Designing a nanobody against a Paracoccus Lrp/AsnC ligand-binding domain

An exposed loop running into a strand poses an awkward chemical problem: its polar groups are well served by water, and a binder that covers them has to offer something in return. The site on this target, an Lrp/AsnC ligand binding domain-containing protein from Paracoccus, combines such a stretch with a neighbouring helix and a mixture of charged and hydrophobic side chains. Every structure and binding outcome here is computed, and nothing has been measured.

Target sequence: MRPVFVQFRCTPGKTYEVADAIYDREVVSELYSTSGEYDLLAKVYVPEDEDVGHYLSERLFDIPGINRTLTTMTFRAF

Starting nanobody: EVQLVESGGGLVQAGGSLRLSCVASGITLEDNLMAWYRQPPGNERDWVATINGENTYYADSVKGRFTVSRDNAKNTLYLQMNSLEPEDTATYYCWDAYNDIWGQGTLVTVSS

Backbone model:
Amino acid sequence: MRPVFVQFRCTPGKTYEVADAIYDREVVSELYSTSGEYDLLAKVYVPEDEDVGHYLSERLFDIPGINRTLTTMTFRAF
Amino acid sequence: EVQLVESGGGLVQAGGSLRLSCVASGITLEDNLMAWYRQPPGNERDWVATINGENTYYADSVKGRFTVSRDNAKNTLYLQMNSLEPEDTATYYCWDAYNDIWGQGTLVTVSS
């Protein structure tokens, strides 16, 4: 399992609803509201043998109210 | 009123190609997260492809054969389908996650 970070930009007024839906999918280890261009930040553990984009699309990107996402890959923990 | 309208479906022989279009009205597509889904006859709706800003993602069954793209000048999402197989027979739907709206679908039939 490797961590990736996903930022979500949500439809105005839908951030709360989207966050609840993300949480209910039981795939994120941490989920935060954030300031700036994006509204939510999630930490997701992805199996090493899975395509990250496919894994996330299958589990998270079918939630209504998501406008855009940005996935940050990680390589090494310090 | 926000609407998505798919077109470009039809009958095609195995190995052939089709390009589906999804035209939006009442919204600007720009960088919205959008997806193509398909529903084979007698089966549930399956995810096909997603476009998310500049990034594209594909189901394993279509990777390398299908390409999702968008033309903002025409406010249109496309699905280019190459090397079609009978298993690709389905009604294809476009979906806009931002507004949570679906098109009415376009039927693709791939004969052997």
């Amino acid at each position: 399992m490797r961590p990736v970070f996903v930022q979500f930009r949500c439809t105005p007024g839908k951030t709360y609803e989207v966050a609840d839906a993300i949480y209910d999918r039981e795939v994120v280890s941490e989920l935060y509201s954030t300031s700036g261009e994006y509204d939510l930040l999630a930490k997701v553990y992805v199996p090493e043998d899975e395509d990250v984009g496919h894994y996330l699309s299958e589990r998270l990107f079918d939630i209504p109210g998501i406008n855009r996402t940005l996935t940050t890959m990680t390589f090494r923990a310090f | 009123e926000v609407q998505l309208v798919e077109s470009g479906g039809g009958l095609v022989q195995a190995g052939g190609s089709l390009r589906l279009s999804c035209v939006a009205s009442g919204i600007t597509l720009e960088d919205n997260l959008m997806a193509w889904y398909r529903q084979p006859p007698g089966n549930e709706r399956d995810w096909v492809a997603t476009i998310n800003g500049e990034n594209t993602y594909y189901a394993d069954s279509v990777k390398g054969r299908f390409t999702v793209s968008r033309d903002n000048a025409k406010n249109t999402l496309y699905l280019q389908m190459n090397s079609l197989e009978p298993e690709d027979t389905a009604t294809y739907y476009c979906w806009d996650a931002y507004n949570d709206i679906w098109g009415q679908g376009t039927l693709v039939t791939v004969s052997s």

Residues are numbered sequentially along each chain, without an antibody numbering scheme. Each trial alters the best nanobody so far, called the reference, and is compared with it.

Trial 1. D31E, L33M, A97M and Y98Q change CDR1 and CDR3 together. Binder D31 forms salt bridges with target R9 and R68, L33 lies against target F61, A97 pairs with the backbone of target G65, and Y98 covers target T11, P12 and N67. The set is predicted to weaken binding greatly. No reliable pose emerges, so the damage cannot be traced to any one substitution.

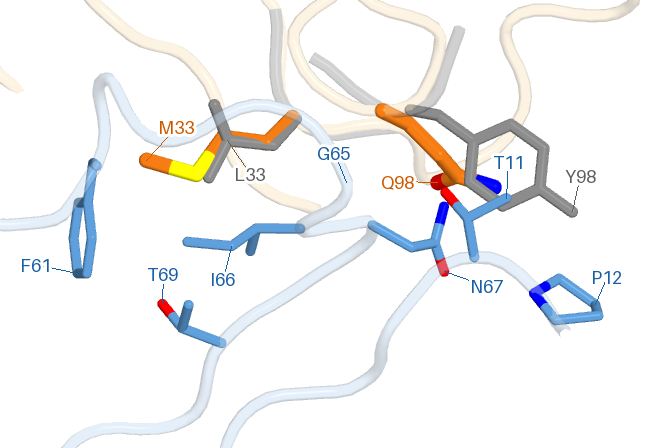
Y98Q and L33M overlaid on the reference pose near target T11, P12, F61 and N67, with old side chains gray, new ones orange and target residues blue. Each close-up shows one of several predicted models, with close polar atoms joined by dashes; the text goes by what most predictions agree on, which may be fewer bonds.

Trial 2. A97S adds a hydroxyl in CDR3, where alanine makes a main-chain hydrogen bond with target G65. It is predicted to improve binding and becomes the reference. Serine keeps that bond, adds hydrogen bonds to the backbone of target I63, G65 and I66, and rests against I66. Satisfying the loop's polar groups probably outweighs the loss of the salt bridge between binder D31 and target R9.

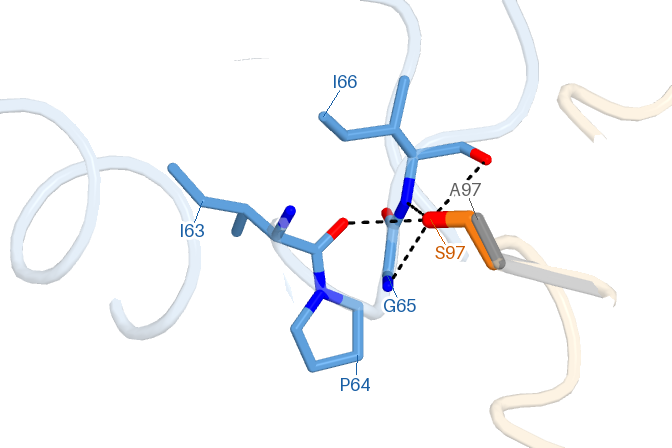
A97S beside target I63, P64, G65 and I66.

Trial 3. N32L replaces a CDR1 amide that hydrogen-bonds to target N67. The substitution is predicted to impair binding. Leucine only grazes N67, and target I66 loses both its packing with binder S97 and its backbone bond with binder Y98. A nonpolar side chain seems a poor neighbour for the target's amide.

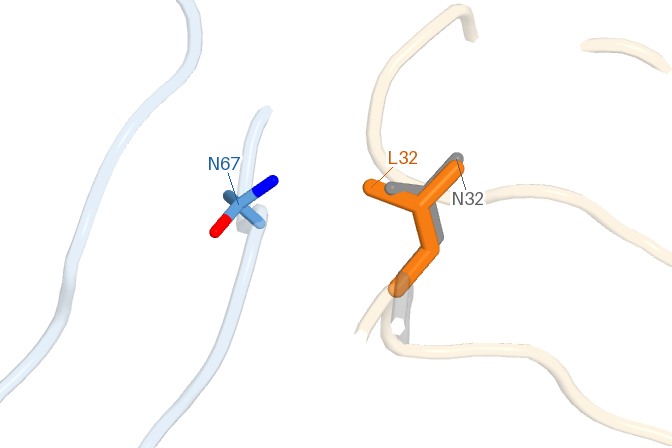
N32L beside target N67.

Trial 4. N32H puts an imidazole in place of the same partner of target N67. This is predicted to be neutral, and the reference keeps asparagine. Histidine also makes little contact with N67, so the hydrogen bond itself appears dispensable, and polarity may be what separates histidine from leucine.

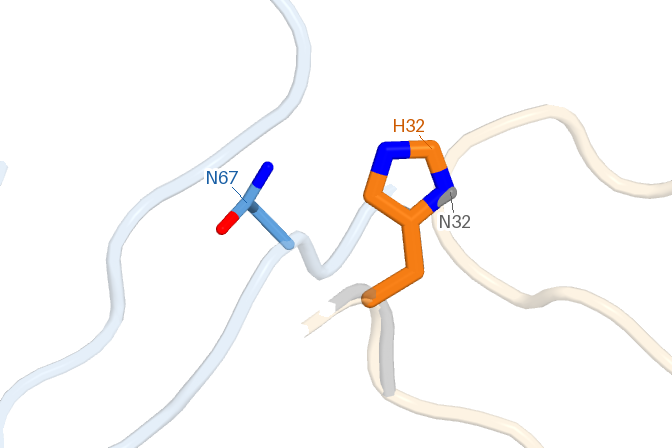
N32H beside target N67.

Trial 5. N52D introduces a charge in CDR2, where asparagine hydrogen-bonds to the side chain and backbone of target T69. It is predicted to strengthen binding greatly and is carried forward. Aspartate preserves those bonds and now also lies against target R68, while binder Y57 gains contact with target F61. A carboxylate near arginine is plausibly favorable, although no salt bridge is modelled between them here.

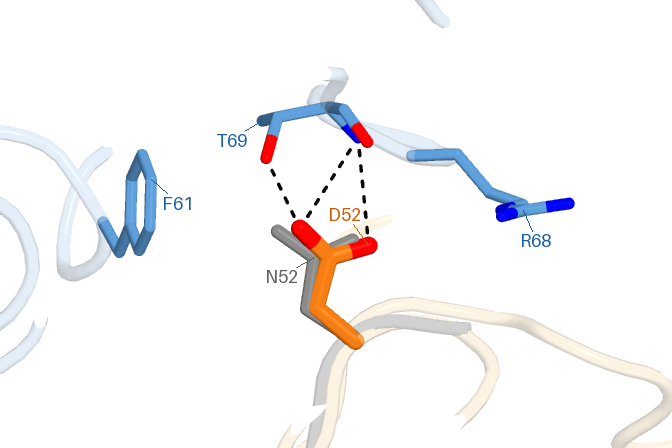
N52D with target F61, R68 and T69.

Trial 6. S97A removes the binder hydroxyl that engages the backbone of target I63, G65 and I66. The reversion is predicted to be deleterious. Only the main-chain bond to G65 remains, which supports the idea that the hydroxyl still contributes with binder D52 in place.

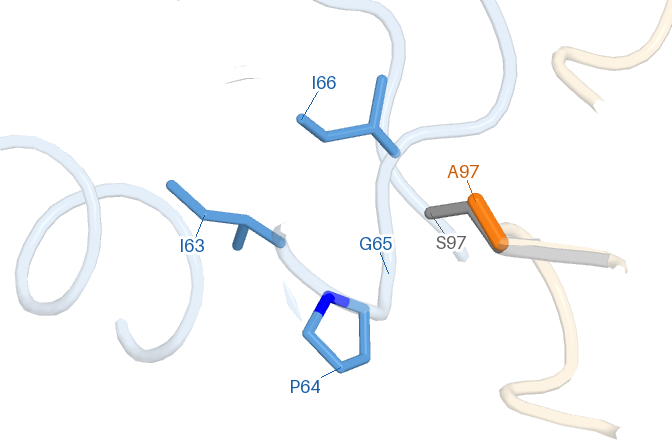
S97A at the target loop from I63 to I66.

Trial 7. S97T adds a methyl group to the serine bonded to that same target loop. It is predicted to weaken binding severely. Threonine retains the main-chain bond to target G65, but its side chain bonds only to the backbone of I66. Binder Y57 also loses target F61, and binder W95 loses target I63. The branch probably crowds a tight space and disturbs nearby packing.

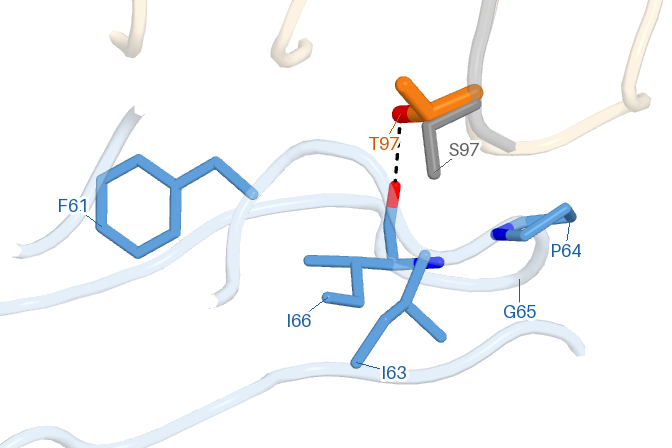
S97T with target F61 and I63 to I66.

Trial 8. Y57A removes the CDR2 ring that rests on target G53 and F61. Binding is predicted to be greatly impaired, and the nanobody can no longer be placed with confidence. The ring probably supplies packing between helix and loop that a methyl group cannot replace.

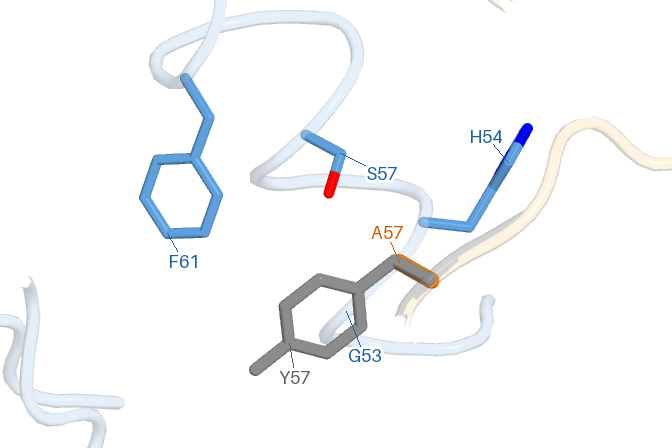
Y57A overlaid on the reference pose near target G53, H54, S57 and F61.

Trial 9. D52G, Y57F, W95P and S97D come together. In the reference, D52 meets target R68 and T69, Y57 meets target G53 and F61, W95 covers target D62 to P64, and S97 bonds to the adjoining backbone. The combination is predicted to be strongly deleterious and yields no dependable pose. Proline in place of a broad ring, or a carboxylate facing backbone carbonyls, could be costly, but neither effect is isolated.

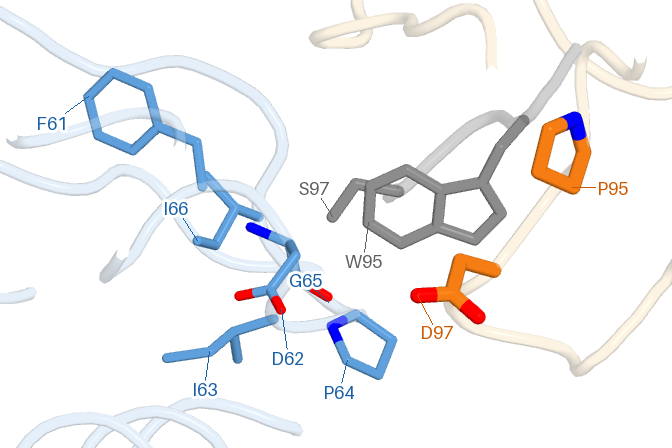
S97D and W95P overlaid on the reference pose along target F61 to I66.

Trial 10. N32A shortens the binder side chain that hydrogen-bonds to target N67. It is predicted to weaken binding. Alanine scarcely reaches N67, and binder D52 loses its contact with target R68. Taken with leucine and histidine, this suggests a preference for a polar residue at binder position 32.

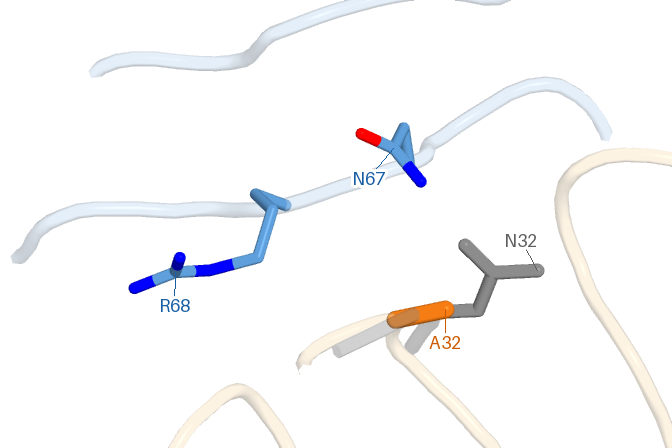
N32A with target N67 and R68.

Trial 11. L29I, E54D, Y98A and D100N span all three CDRs. Binder L29 and E54 have no persistent target contacts, Y98 lies over target T11, P12 and N67, and D100 touches target P64. The set is predicted to be beneficial, and all four enter the reference. Binder A98 gives up packing against T11 and P12 but keeps the N67 contact and its backbone bonds to target T11 and I66. Binder N100 still touches P64, while I29 and D54 remain without steady partners. The tyrosine ring appears dispensable, but these contacts do not explain the gain.

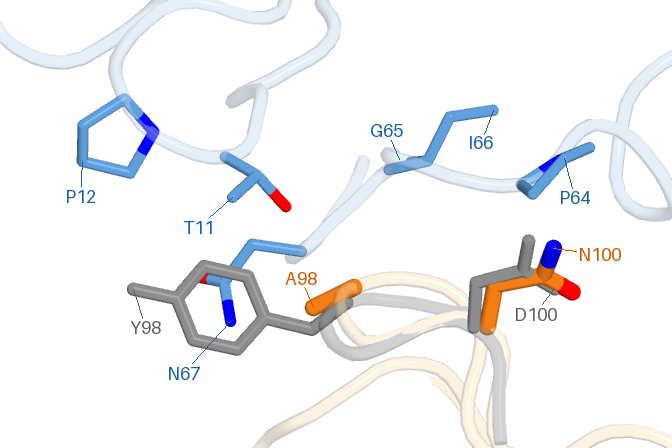
Y98A and D100N with target T11, P12, P64, I66 and N67.

Trial 12. Y57G deletes the binder side chain lying against target G53 and F61. It is predicted to weaken binding sharply. As with alanine, no convincing pose is found. Loss of the ring is the likely common cause, perhaps compounded by glycine's flexibility.

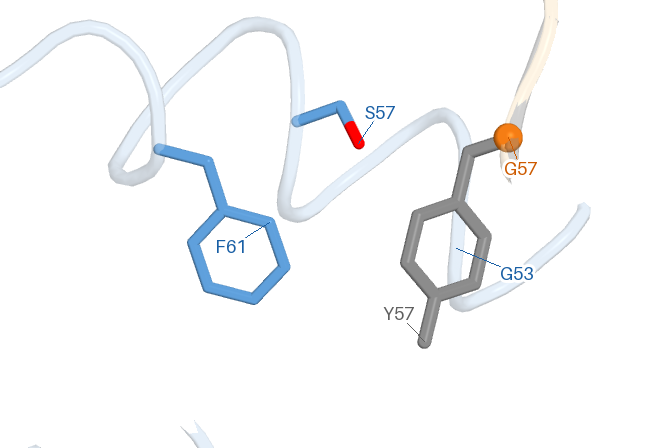
Y57G overlaid on the reference pose near target G53, S57 and F61.

Trial 13. N100D restores the charge on the CDR3 residue touching target P64. The change is predicted to be neutral, so asparagine stays. Aspartate makes the same contact, which seems indifferent to the choice of amide or acid.

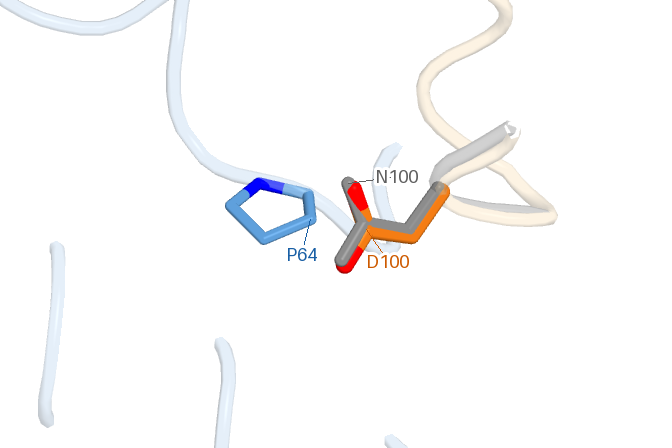
N100D beside target P64.

Trial 14. Y58L replaces a CDR2 tyrosine that only brushes target H54. It is predicted to leave binding essentially unchanged and is not adopted. Leucine is just as marginal a contact, so this position probably contributes little.

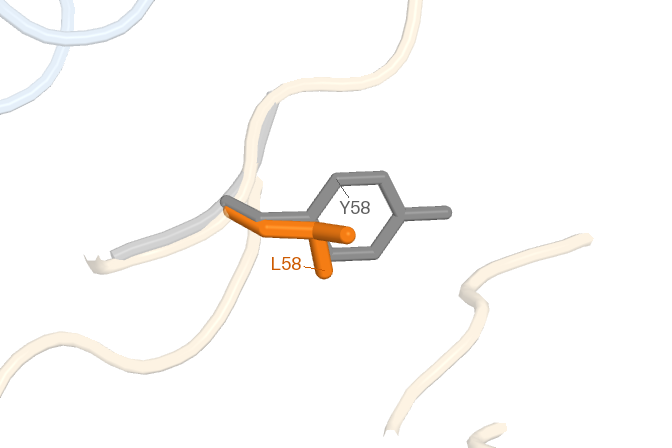
Y58L, with no target residue near enough to be drawn.

Trial 15. T50M, Y58E, S97V and N100S are combined. Binder T50 and Y58 skim target S57 and H54 respectively, S97 bonds to the target loop's backbone, and N100 touches target P64. Together they are predicted to impair binding severely. Binder M50 reaches target S57, F61 and D62, binder L33 gains target I66, and the contacts at positions 58 and 100 are unchanged. However, V97 keeps only the main-chain bond to target G65, and binder W95 loses target I63. The resemblance to threonine makes the branched valine a suspect, though it is not tested alone.

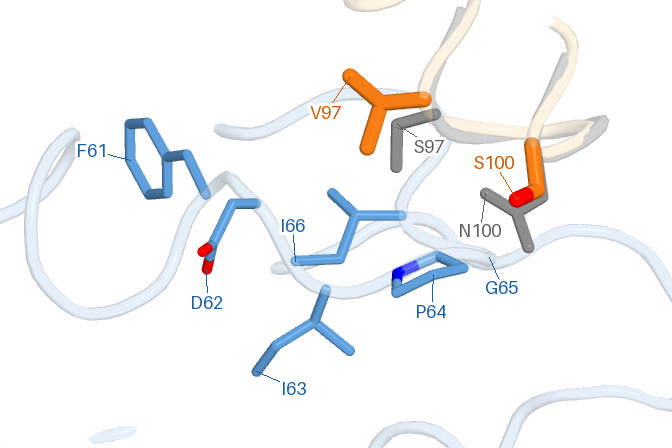
S97V and N100S along target F61 to I66.

Trial 16. S97T is now made in the updated reference, where serine still bonds to target I63, G65 and I66. It is again predicted to be strongly deleterious. Threonine touches I66 and keeps the main-chain bond to G65, but the side-chain hydrogen bonds are gone. Binder Y57 and W95 once more lose target F61 and I63 respectively, and a new salt bridge from binder D52 to target R68 does not compensate. Crowding by the methyl group remains the likely explanation.

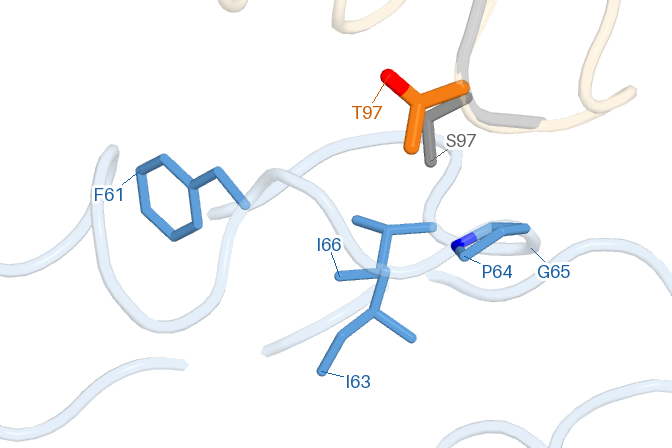
S97T near target F61, I63, G65 and I66.

Trial 17. D31I, N32Y, T50L and N100W exchange polar residues for larger, more hydrophobic ones. Binder D31 forms a salt bridge with target R68, N32 bonds to target N67, T50 grazes target S57, and N100 touches target P64. The set is predicted to weaken binding greatly, leaving no trustworthy pose. Lost polar pairing and added bulk may both contribute, but their shares cannot be separated.

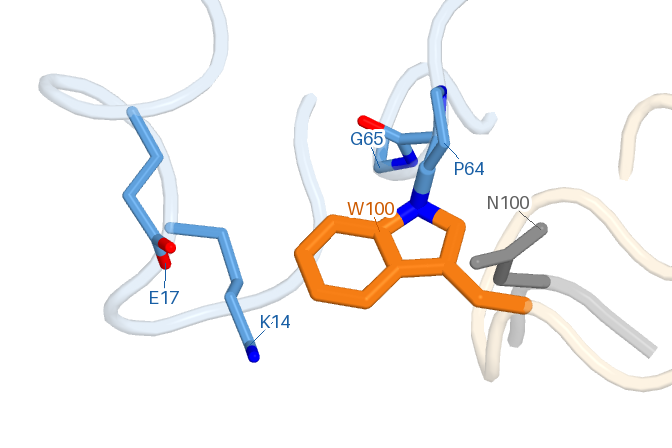
N100W with target K14, E17, P64 and G65.

Trial 18. L33F enlarges a CDR1 residue that lies against target F61 and pairs with the backbone of target N67. It is predicted to impair binding, so leucine stays. Phenylalanine keeps those interactions and adds packing with target I66, N67 and T69. Elsewhere, binder D60 gains target H54, binder S97 gains target I66, and the salt bridge with target R68 passes from binder D31 to D52. The ring may shift the interface unfavorably, but the contacts alone do not explain the result.

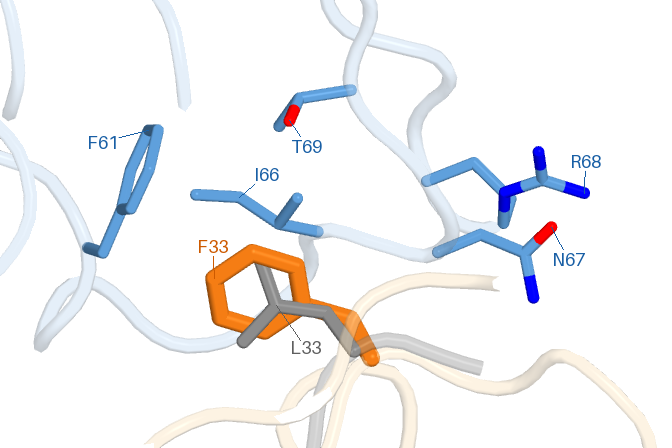
L33F with target F61 and I66 to T69.

The best design overall is the reference established in trial 11. It carries L29I, N52D, E54D, A97S, Y98A and D100N, has a confidently modelled interface, and is predicted to bind far better than the starting nanobody.

Final nanobody: EVQLVESGGGLVQAGGSLRLSCVASGITIEDNLMAWYRQPPGNERDWVATIDGDNTYYADSVKGRFTVSRDNAKNTLYLQMNSLEPEDTATYYCWDSANNIWGQGTLVTVSS

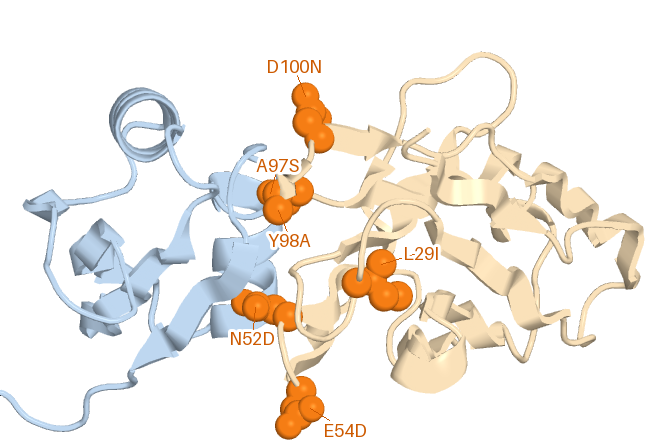
The whole final complex, with the target pale blue, the binder pale orange and side chains that differ from the start as orange spheres.

The predictions favor a binder that satisfies the target's backbone from I63 to T69 and packs closely alongside it. The clearest preferences are serine at binder position 97, whose small, unbranched side chain bonds to the loop; aspartate at 52, beside target R68 and T69; and tyrosine at 57, against target G53 and F61. In CDR1, they favor leucine over phenylalanine at 33 and a polar residue, asparagine or histidine, at 32. Binder D31 pairs with target R68, W47 covers the target helix and W95 covers target D62 to P64, although none of these is varied alone. Binder position 98 seems to work mainly through its backbone, while 58 accepts leucine and 100 accepts either aspartate or asparagine. The predictions argue against branching or losing the hydroxyl at 97, truncating 57, making 32 nonpolar, and assuming that a bulkier side chain with more contacts makes a better fit.